Substitutions in a minibinder against Escherichia coli aspartate racemase

Target sequence: MRDYMHKLEDAGAECIVIPCNTAHYWFKELKDACHIDILSIVETTINEVRACGKTRIGLLATNATLYMGLYQKGIESLGFTCVSPDADGQKKVMESIYSLKAGNIAHAQKLMNEQAEILFSRGAEILVLGCTEIPVILAQAVKEQTSRYIDSTASLVRAGIKWYENRVGKHYLLTPIII

Starting binder: NDEYFFLLVIRRRKKKISPKRFKKLLEESLDFLARLAESDGDLTYEEAQKEIEEFNKKWDEEN

Structure prediction before any mutation:
């Protein structure tokens, strides 16, 4: 890990973006290995949760993301309450995502909107949308009441733009890599 | 374990890029990586690397 980060620094890397929830596992190791700025999808989303003015935060995400516990721990570390689906509800969240991928958009929308409403009825004041399919499924609801949702990918984009705005006049190349 | 992860590296280059262009490139790169990470078929490391190389070639040709 450390040798890779030094090579990136030598090649002119000024920012590393961690775009996947599970890749956030490496966040501390990456940060400790170099002086490159790091933008994590999890960290940037939690920063927006901190600033949102609400303290009961709903979470819609995949099974894998929930298993890692990164958003839950981040929300709770702020002193806030994380409201997530129960086991049966989480099965419907996953079914909604798979339905979208299979082209059954109406079914996907029905299931995800139902789970979102259940979280709101349980006292969630704002929902974190923790995977890329969920904002697509909920697009109409988000359009109608934008302030009730935090799209984690949109949070990362906003953080990236803010990072770039502090460096206006410099030239950058964005390169996806695999490690 | 030999798991792999995707990162997006932002590095200096010679040619200027507008803030609007930077936003577009960022959004396209994140969308690509999200789709690649969502592949339910088990991509091997080599298959994932090949997808990234193809994306990066198209990226370089646009500039």
């Amino acid at each position: 890990m450390r040798d890779y980060m030094h090579k990136l620094e030598d090649a002119g890397a000024e920012c590393i973006v961690i775009p996947c929830n599970t890749a956030h596992y490496w966040f501390k190791e990456l940060k400790d290995a170099c002086h490159i700025d790091i933008l994590s999808i999890v960290e940037t989303t939690i920063n927006e949760v901190r600033a949102c003015g609400k303290t009961r935060i709903g979470l819609l995400a995949t099974n894998a993301t929930l298993y890692m516990g990164l958003y839950q721990k981040g929300i709770e570390s702020l002193g806030f309450t994380c409201v997530s689906p129960d086991a049966d509800g989480q099965k419907k969240v996953m079914e909604s995502i798979y339905s979208l991928k299979a082209g059954n958009i109406a079914h996907a929308q029905k299931l995800m909107n139902e789970q979102a409403e259940i979280l709101f009825s349980r006292g969630a004041e704002i929902l974190v949308l923790g995977c890329t399919e969920i904002p697509v499924i909920l697009a109409q609801a988000v359009k109608e009441q934008t302030s009730r949702y935090i799209d984690s990918t949109a949070s990362l984009v906003r953080a990236g733009i803010k990072w770039y705005e502090n460096r206006v006049g410099k030239h950058y190349l964005l390169t996806p890599i695999i490690i | 374990n030999d798991e792999y992860f995707f990162l997006l590296v932002i590095r200096r280059r010679k040619k200027k890029i507008s803030p609007k262009r930077f936003k577009k490139l960022l959004e396209e790169s994140l969308d690509f990586l999200a789709r690649l990470a969502e592949s339910d078929g088990d991509l091997t490391y080599e298959e994932a690397q090949k997808e990234i190389e193809e994306f990066n070639k198209k990226w370089d040709e646009e500039n």

In the starting model, the binder's strand formed backbone hydrogen bonds with the target's strand segments at E14–V17 and L173–I179. Its first helix lay against target P19, T132 and the helix spanning L156–Y164, and its second helix covered target P176–I178.

All structures here were computed, and each outcome reflects a prediction about the interface rather than a measured affinity. Every step made substitutions in the parent, the best binder up to that point.

Step 1. L8F with F22M left the modelled interface about as good as before, so the parent stayed. Binder F8 reproduced the leucine's contacts with target V17 and L174–P176, while binder M22 kept target Y164 and exchanged L174 for Y172. Both sites appeared to tolerate another hydrophobic side chain.

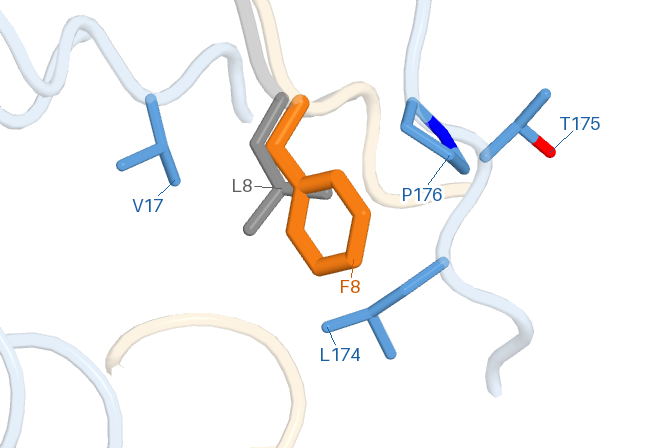
L8F beside target V17 and L174–P176, with the old side chain gray, the new one orange and target residues blue. In every panel, a dashed line is a polar contact in that particular model; a bond that most other predictions lack is treated as absent in the text.

Step 2. F5I with R11I was computed to be strongly unfavorable and was dropped. Binder I5 retained target A23 but lost W26. Binder I11 kept the backbone hydrogen bond to target L173, but its packing moved from that leucine to G12 and A13. Binder L8 also lost target L174 and T175, suggesting a disturbed strand.

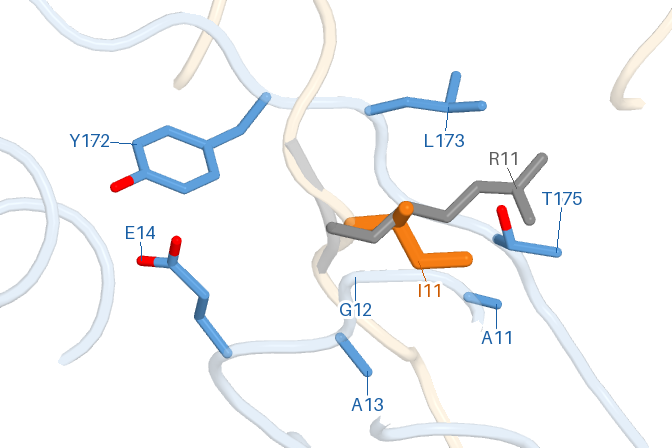
R11I with target G12, A13 and L173.

Step 3. With F5I and R12P, the modelled interface improved, and this design became the parent. Binder I5 now packed against target A23, W26 and I179. Binder P12 rested on target E14, giving up the arginine's salt bridge but also its proximity to the positive target K170. Relief of that repulsion may have helped, although neither substitution was tested alone. The presence of F5I here cast suspicion on R11I in step 2.

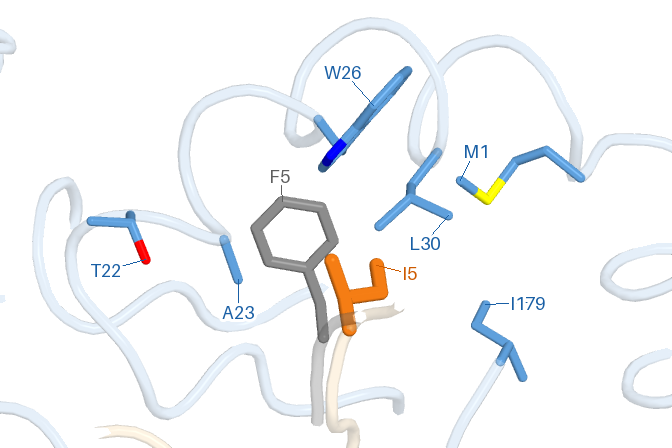
F5I with target A23, W26 and I179.

Step 4. The design carrying R11I and P12S was predicted to bind worse and was discarded. Binder I11 again leaned on target G12 and A13, while binder S12 traded packing on target E14 for hydrogen bonds to G12. A β-branched residue at binder position 11 may fit poorly, though removing the proline could also have mattered.

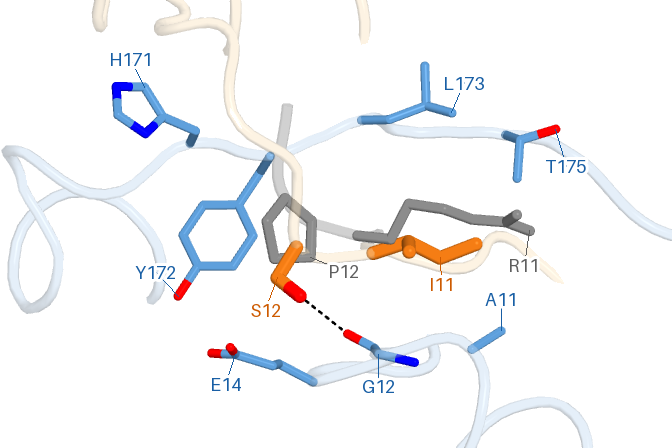
R11I and P12S with target G12, E14 and L173.

Step 5. L33F with E38R made the modelled interface deteriorate, and neither was kept. Binder F33 still touched target P19 and P176. Binder R38 removed the like-charge pairing with target E133 but lost the hydrogen bond to T132. That bond may have outweighed the repulsion, or the aromatic ring may have been too bulky.

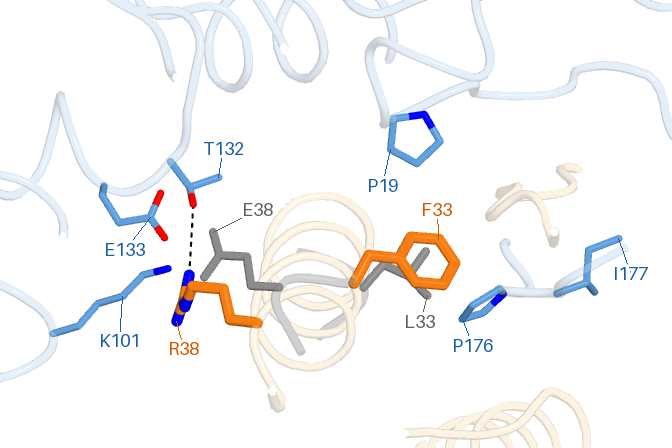
E38R and L33F with target P19, T132, E133 and P176, the old binder overlaid on the new pose.

Step 6. V9A with R11K was computed to be unfavorable, leaving the parent in place. Both backbone hydrogen bonds survived, and binder K11 reached target A13. The smaller binder A9, however, no longer touched target L8 or I16, and binder E38 lost its bond to target T132. Thinner hydrophobic packing was one possible cause.

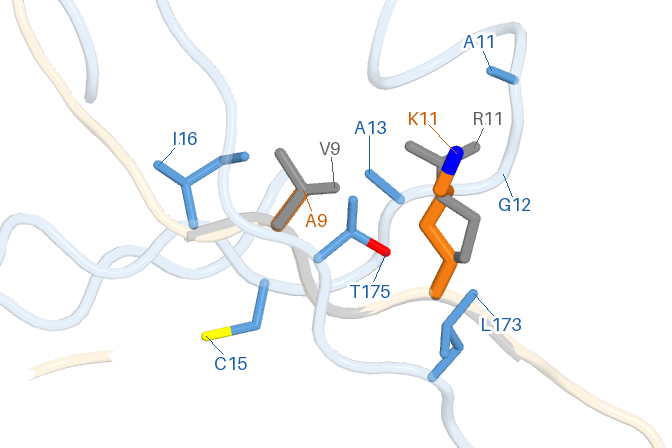
V9A and R11K with target A13, I16, L173 and T175.

Step 7. D2G with R13T made no appreciable difference to predicted binding and was not adopted. Binder position 2 had no stable target contact in either form. Binder T13 preserved the backbone bond to target H171 and the packing along H171–L173, so these contacts did not seem to need arginine.

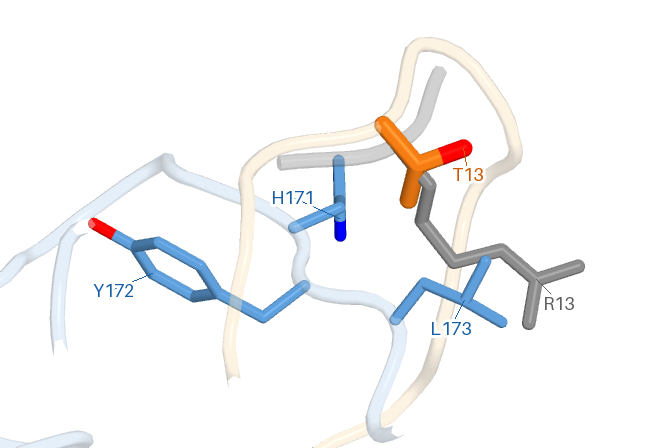
R13T with target H171, Y172 and L173.

Step 8. I17Q with N56I was predicted to bind better and gave the next parent. Binder Q17 exchanged a backbone bond to target Y164 for one to H171, and its amide bonded to the backbone of target Y172, which an isoleucine side chain cannot do. Binder I56 replaced a hydrogen bond to target P176 with packing that suited proline's nonpolar ring. Either could have supplied the gain.

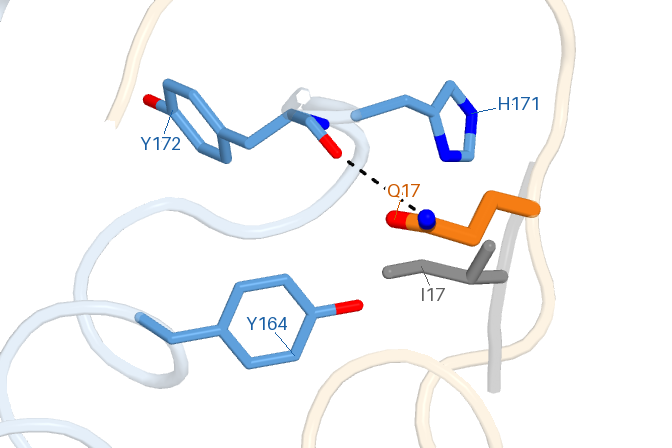
I17Q with target Y164, H171 and Y172.

Step 9. After I5V and S18F, the modelled interface deteriorated, so the parent was retained. The shorter binder V5 held target A23 and I179 but lost M1. Binder S18 had only grazed target Y164, and F18 found no stable partner, probably leaving a hydrophobic ring exposed.

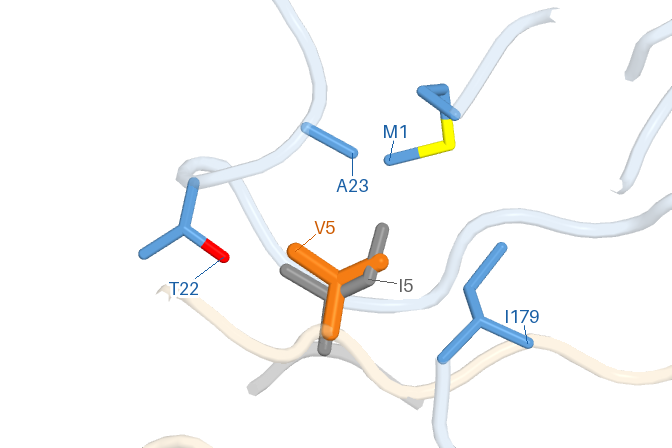
I5V with target M1, A23 and I179.

Step 10. E38D with A48G was computed to be favorable, and both were carried forward. Binder D38 lost contact with target C131 but kept the hydrogen bonds to T132, still near the negative E133. Binder position 48 remained at the fringe of target I178. Elsewhere, binder F6 gained target C20, and binder Y45 bonded to the backbone of target I178 and packed on I179. A subtle reseating may therefore explain the gain.

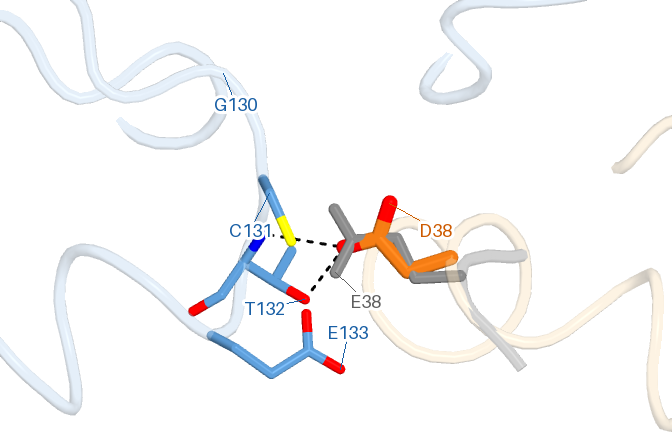
E38D with target C131, T132 and E133.

Step 11. L8I with P19R was predicted to bind worse and was rejected. Binder I8 gained packing on target V17 but lost T175 and P176. Binder R19 formed a salt bridge with target E165, while binder K23 lost target Y164 and E165. The new charge pair may simply have displaced an existing contact.

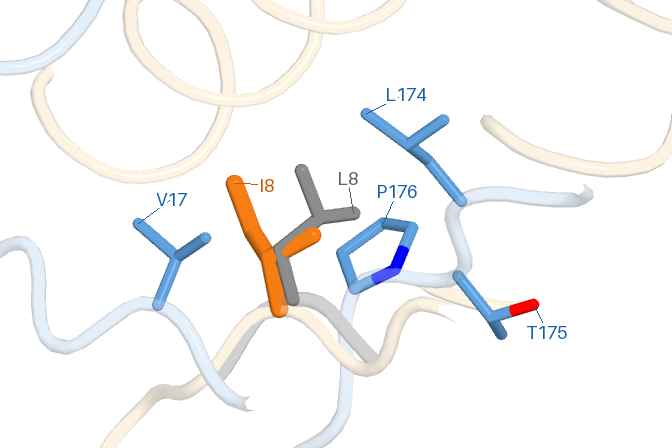
L8I with target V17 and L174–P176.

Step 12. The modelled interface deteriorated with L8K and K15V, and the parent stood. Binder K8 abandoned target V17 and bonded to the backbone of T175, previously the partner of binder V9, while binder Y4 bonded to target I179. This suggested that the strand had slipped by one residue, perhaps to avoid burying a charge. Binder position 15 only brushed target H171 before and after.

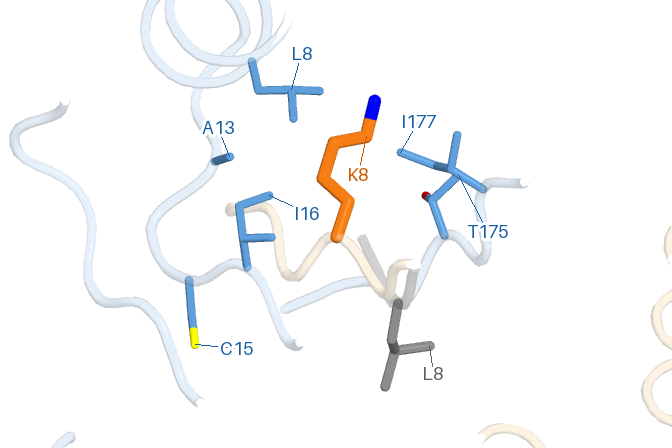
L8K with target L8, A13, I16, T175 and I177, the old binder overlaid on the new pose.

Step 13. Y4L with A37L proved unfavorable in the computation and was set aside. Binder L4 still packed on target I178, and binder L37 added target P19 to the alanine's contact with C20. Binder F6 lost C20, however, and binder I5 lost target M1 and A23. The larger residue at position 37 may have crowded the strand.

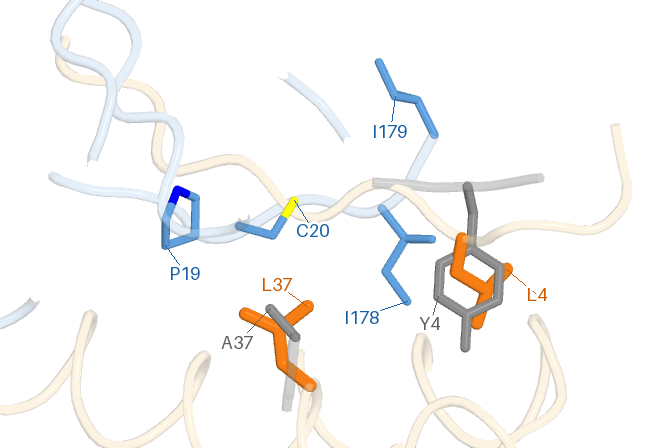
Y4L and A37L with target P19, C20 and I178.

Step 14. Predicted binding was worse with I10V and G48D, so neither was retained. Binder V10 kept its backbone bonds to target E14 and C15 but no longer reached V17. Binder D48 remained peripheral, while binder Y45 lost its bond to target I178. An underfilled pocket or a charge beside that nonpolar isoleucine could have been responsible.

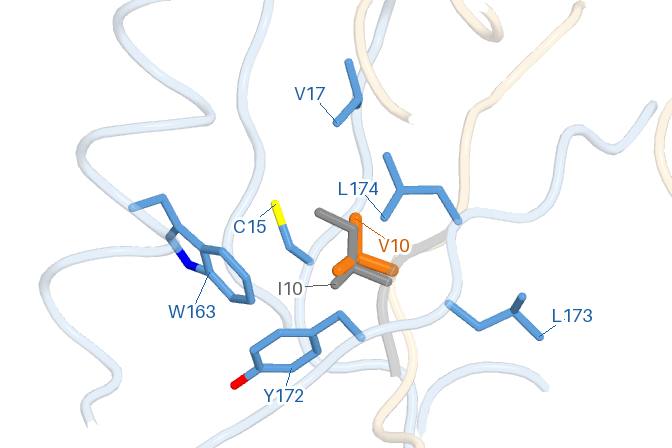
I10V with target C15, V17, W163, Y172 and L174.

Step 15. V9A with R11K, now on the later parent, was computed to be roughly neutral and was not kept. Binder A9 lost packing on target L8 and I177, while binder K11 retained target L173 and added A13. The contacts did not clearly explain the difference from step 6, but the pair's effect appeared to depend on its background.

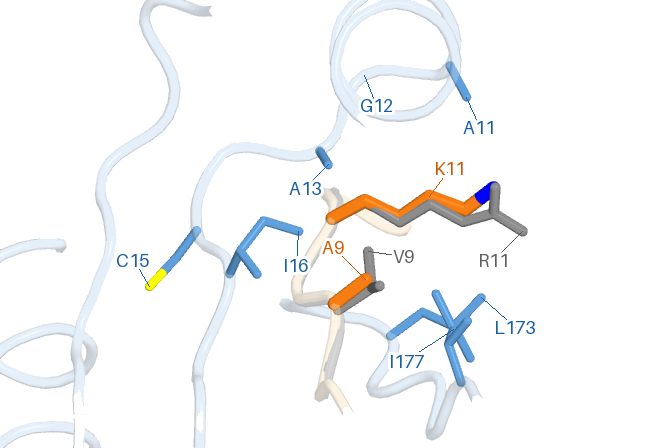
R11K and V9A with target A13, L173 and I177.

Step 16. Q17R with L33K was predicted to bind far worse and was discarded. Binder R17 lost the glutamine's bonds to target H171 and Y172, making a backbone bond to Y164 instead. Binder K33 kept target P19 but lost P176. Thus the loop lost its anchor just as a charge entered a nonpolar site, and both may have been costly.

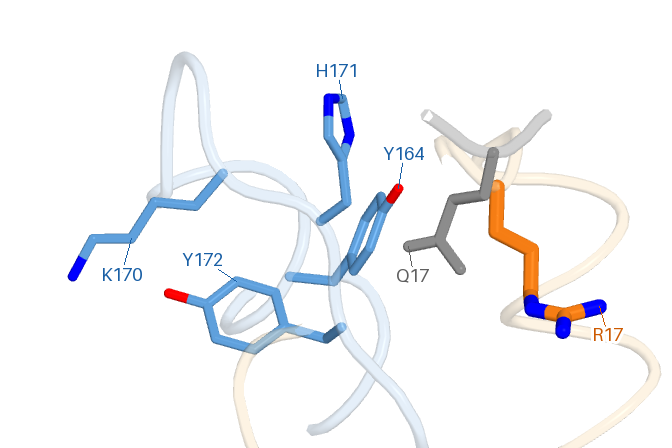
Q17R with target Y164, H171 and Y172.

Step 17. With R11K and L30A, the modelled interface held about level, and the parent remained. Binder K11 matched the arginine's contacts with target L173. Binder A30 gave up the leucine's packing on target V17, L156 and V157, suggesting that this packing was more dispensable than it looked.

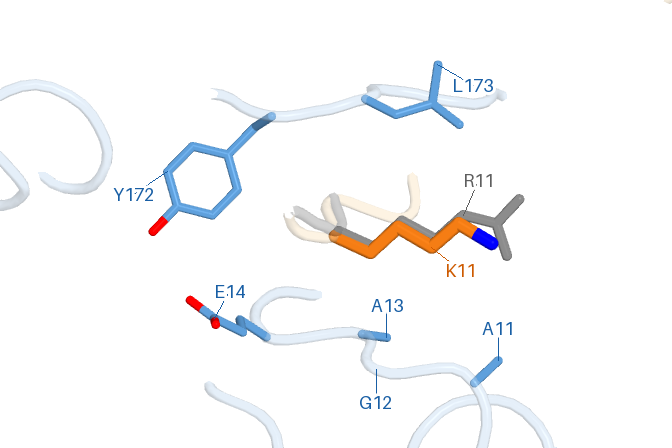
R11K with target G12, A13 and L173.

Step 18. E3V with L33Q caused the modelled interface to deteriorate sharply, and it was dropped. Binder position 3 hardly touched target W26 and I179 with either side chain. Binder Q33, like K33, lost target P176, and binder I5 again lost target A23 and I179. The repetition pointed to polarity at position 33 as the likely problem.

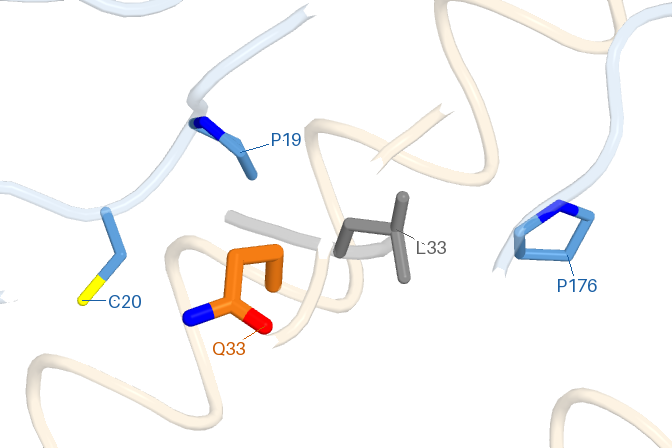
L33Q with target P19, C20 and P176.

The best design came from step 10 and carried F5I, R12P, I17Q, E38D, A48G and N56I. It was predicted to bind far better than the starting binder, with a confidently modelled interface.

Final binder: NDEYIFLLVIRPRKKKQSPKRFKKLLEESLDFLARLADSDGDLTYEEGQKEIEEFIKKWDEEN

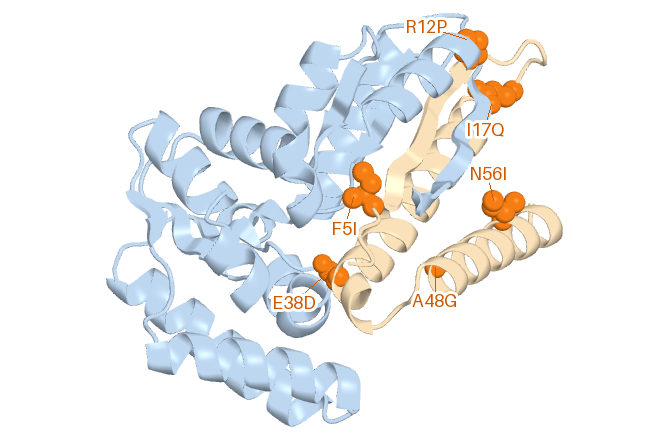
The final complex, with the target pale blue, the binder pale orange and side chains that differ from the start as orange spheres.

For this target, the predictions favored a binder strand held in register by backbone bonds to target E14–V17 and H171–I179. Its core was hydrophobic, with binder I5, L7 and I10 and leucine or phenylalanine at position 8, followed by a long arginine or lysine at 11 and proline at 12. The helices were best served by leucine at binder position 33, against target P19 and P176, and by binder Y45, I52 and I56 over target P176–I178. The preferred polar anchors were binder Q17 at target H171 and Y172, and binder D38 at target T132.

Because substitutions came in pairs, the cautions remain inferences. The predictions argued most strongly against polar or charged residues at binder position 33. They also disfavored isoleucine at 11, lysine or isoleucine at 8, valine at 5 or 10, and extra bulk at 33 or 37.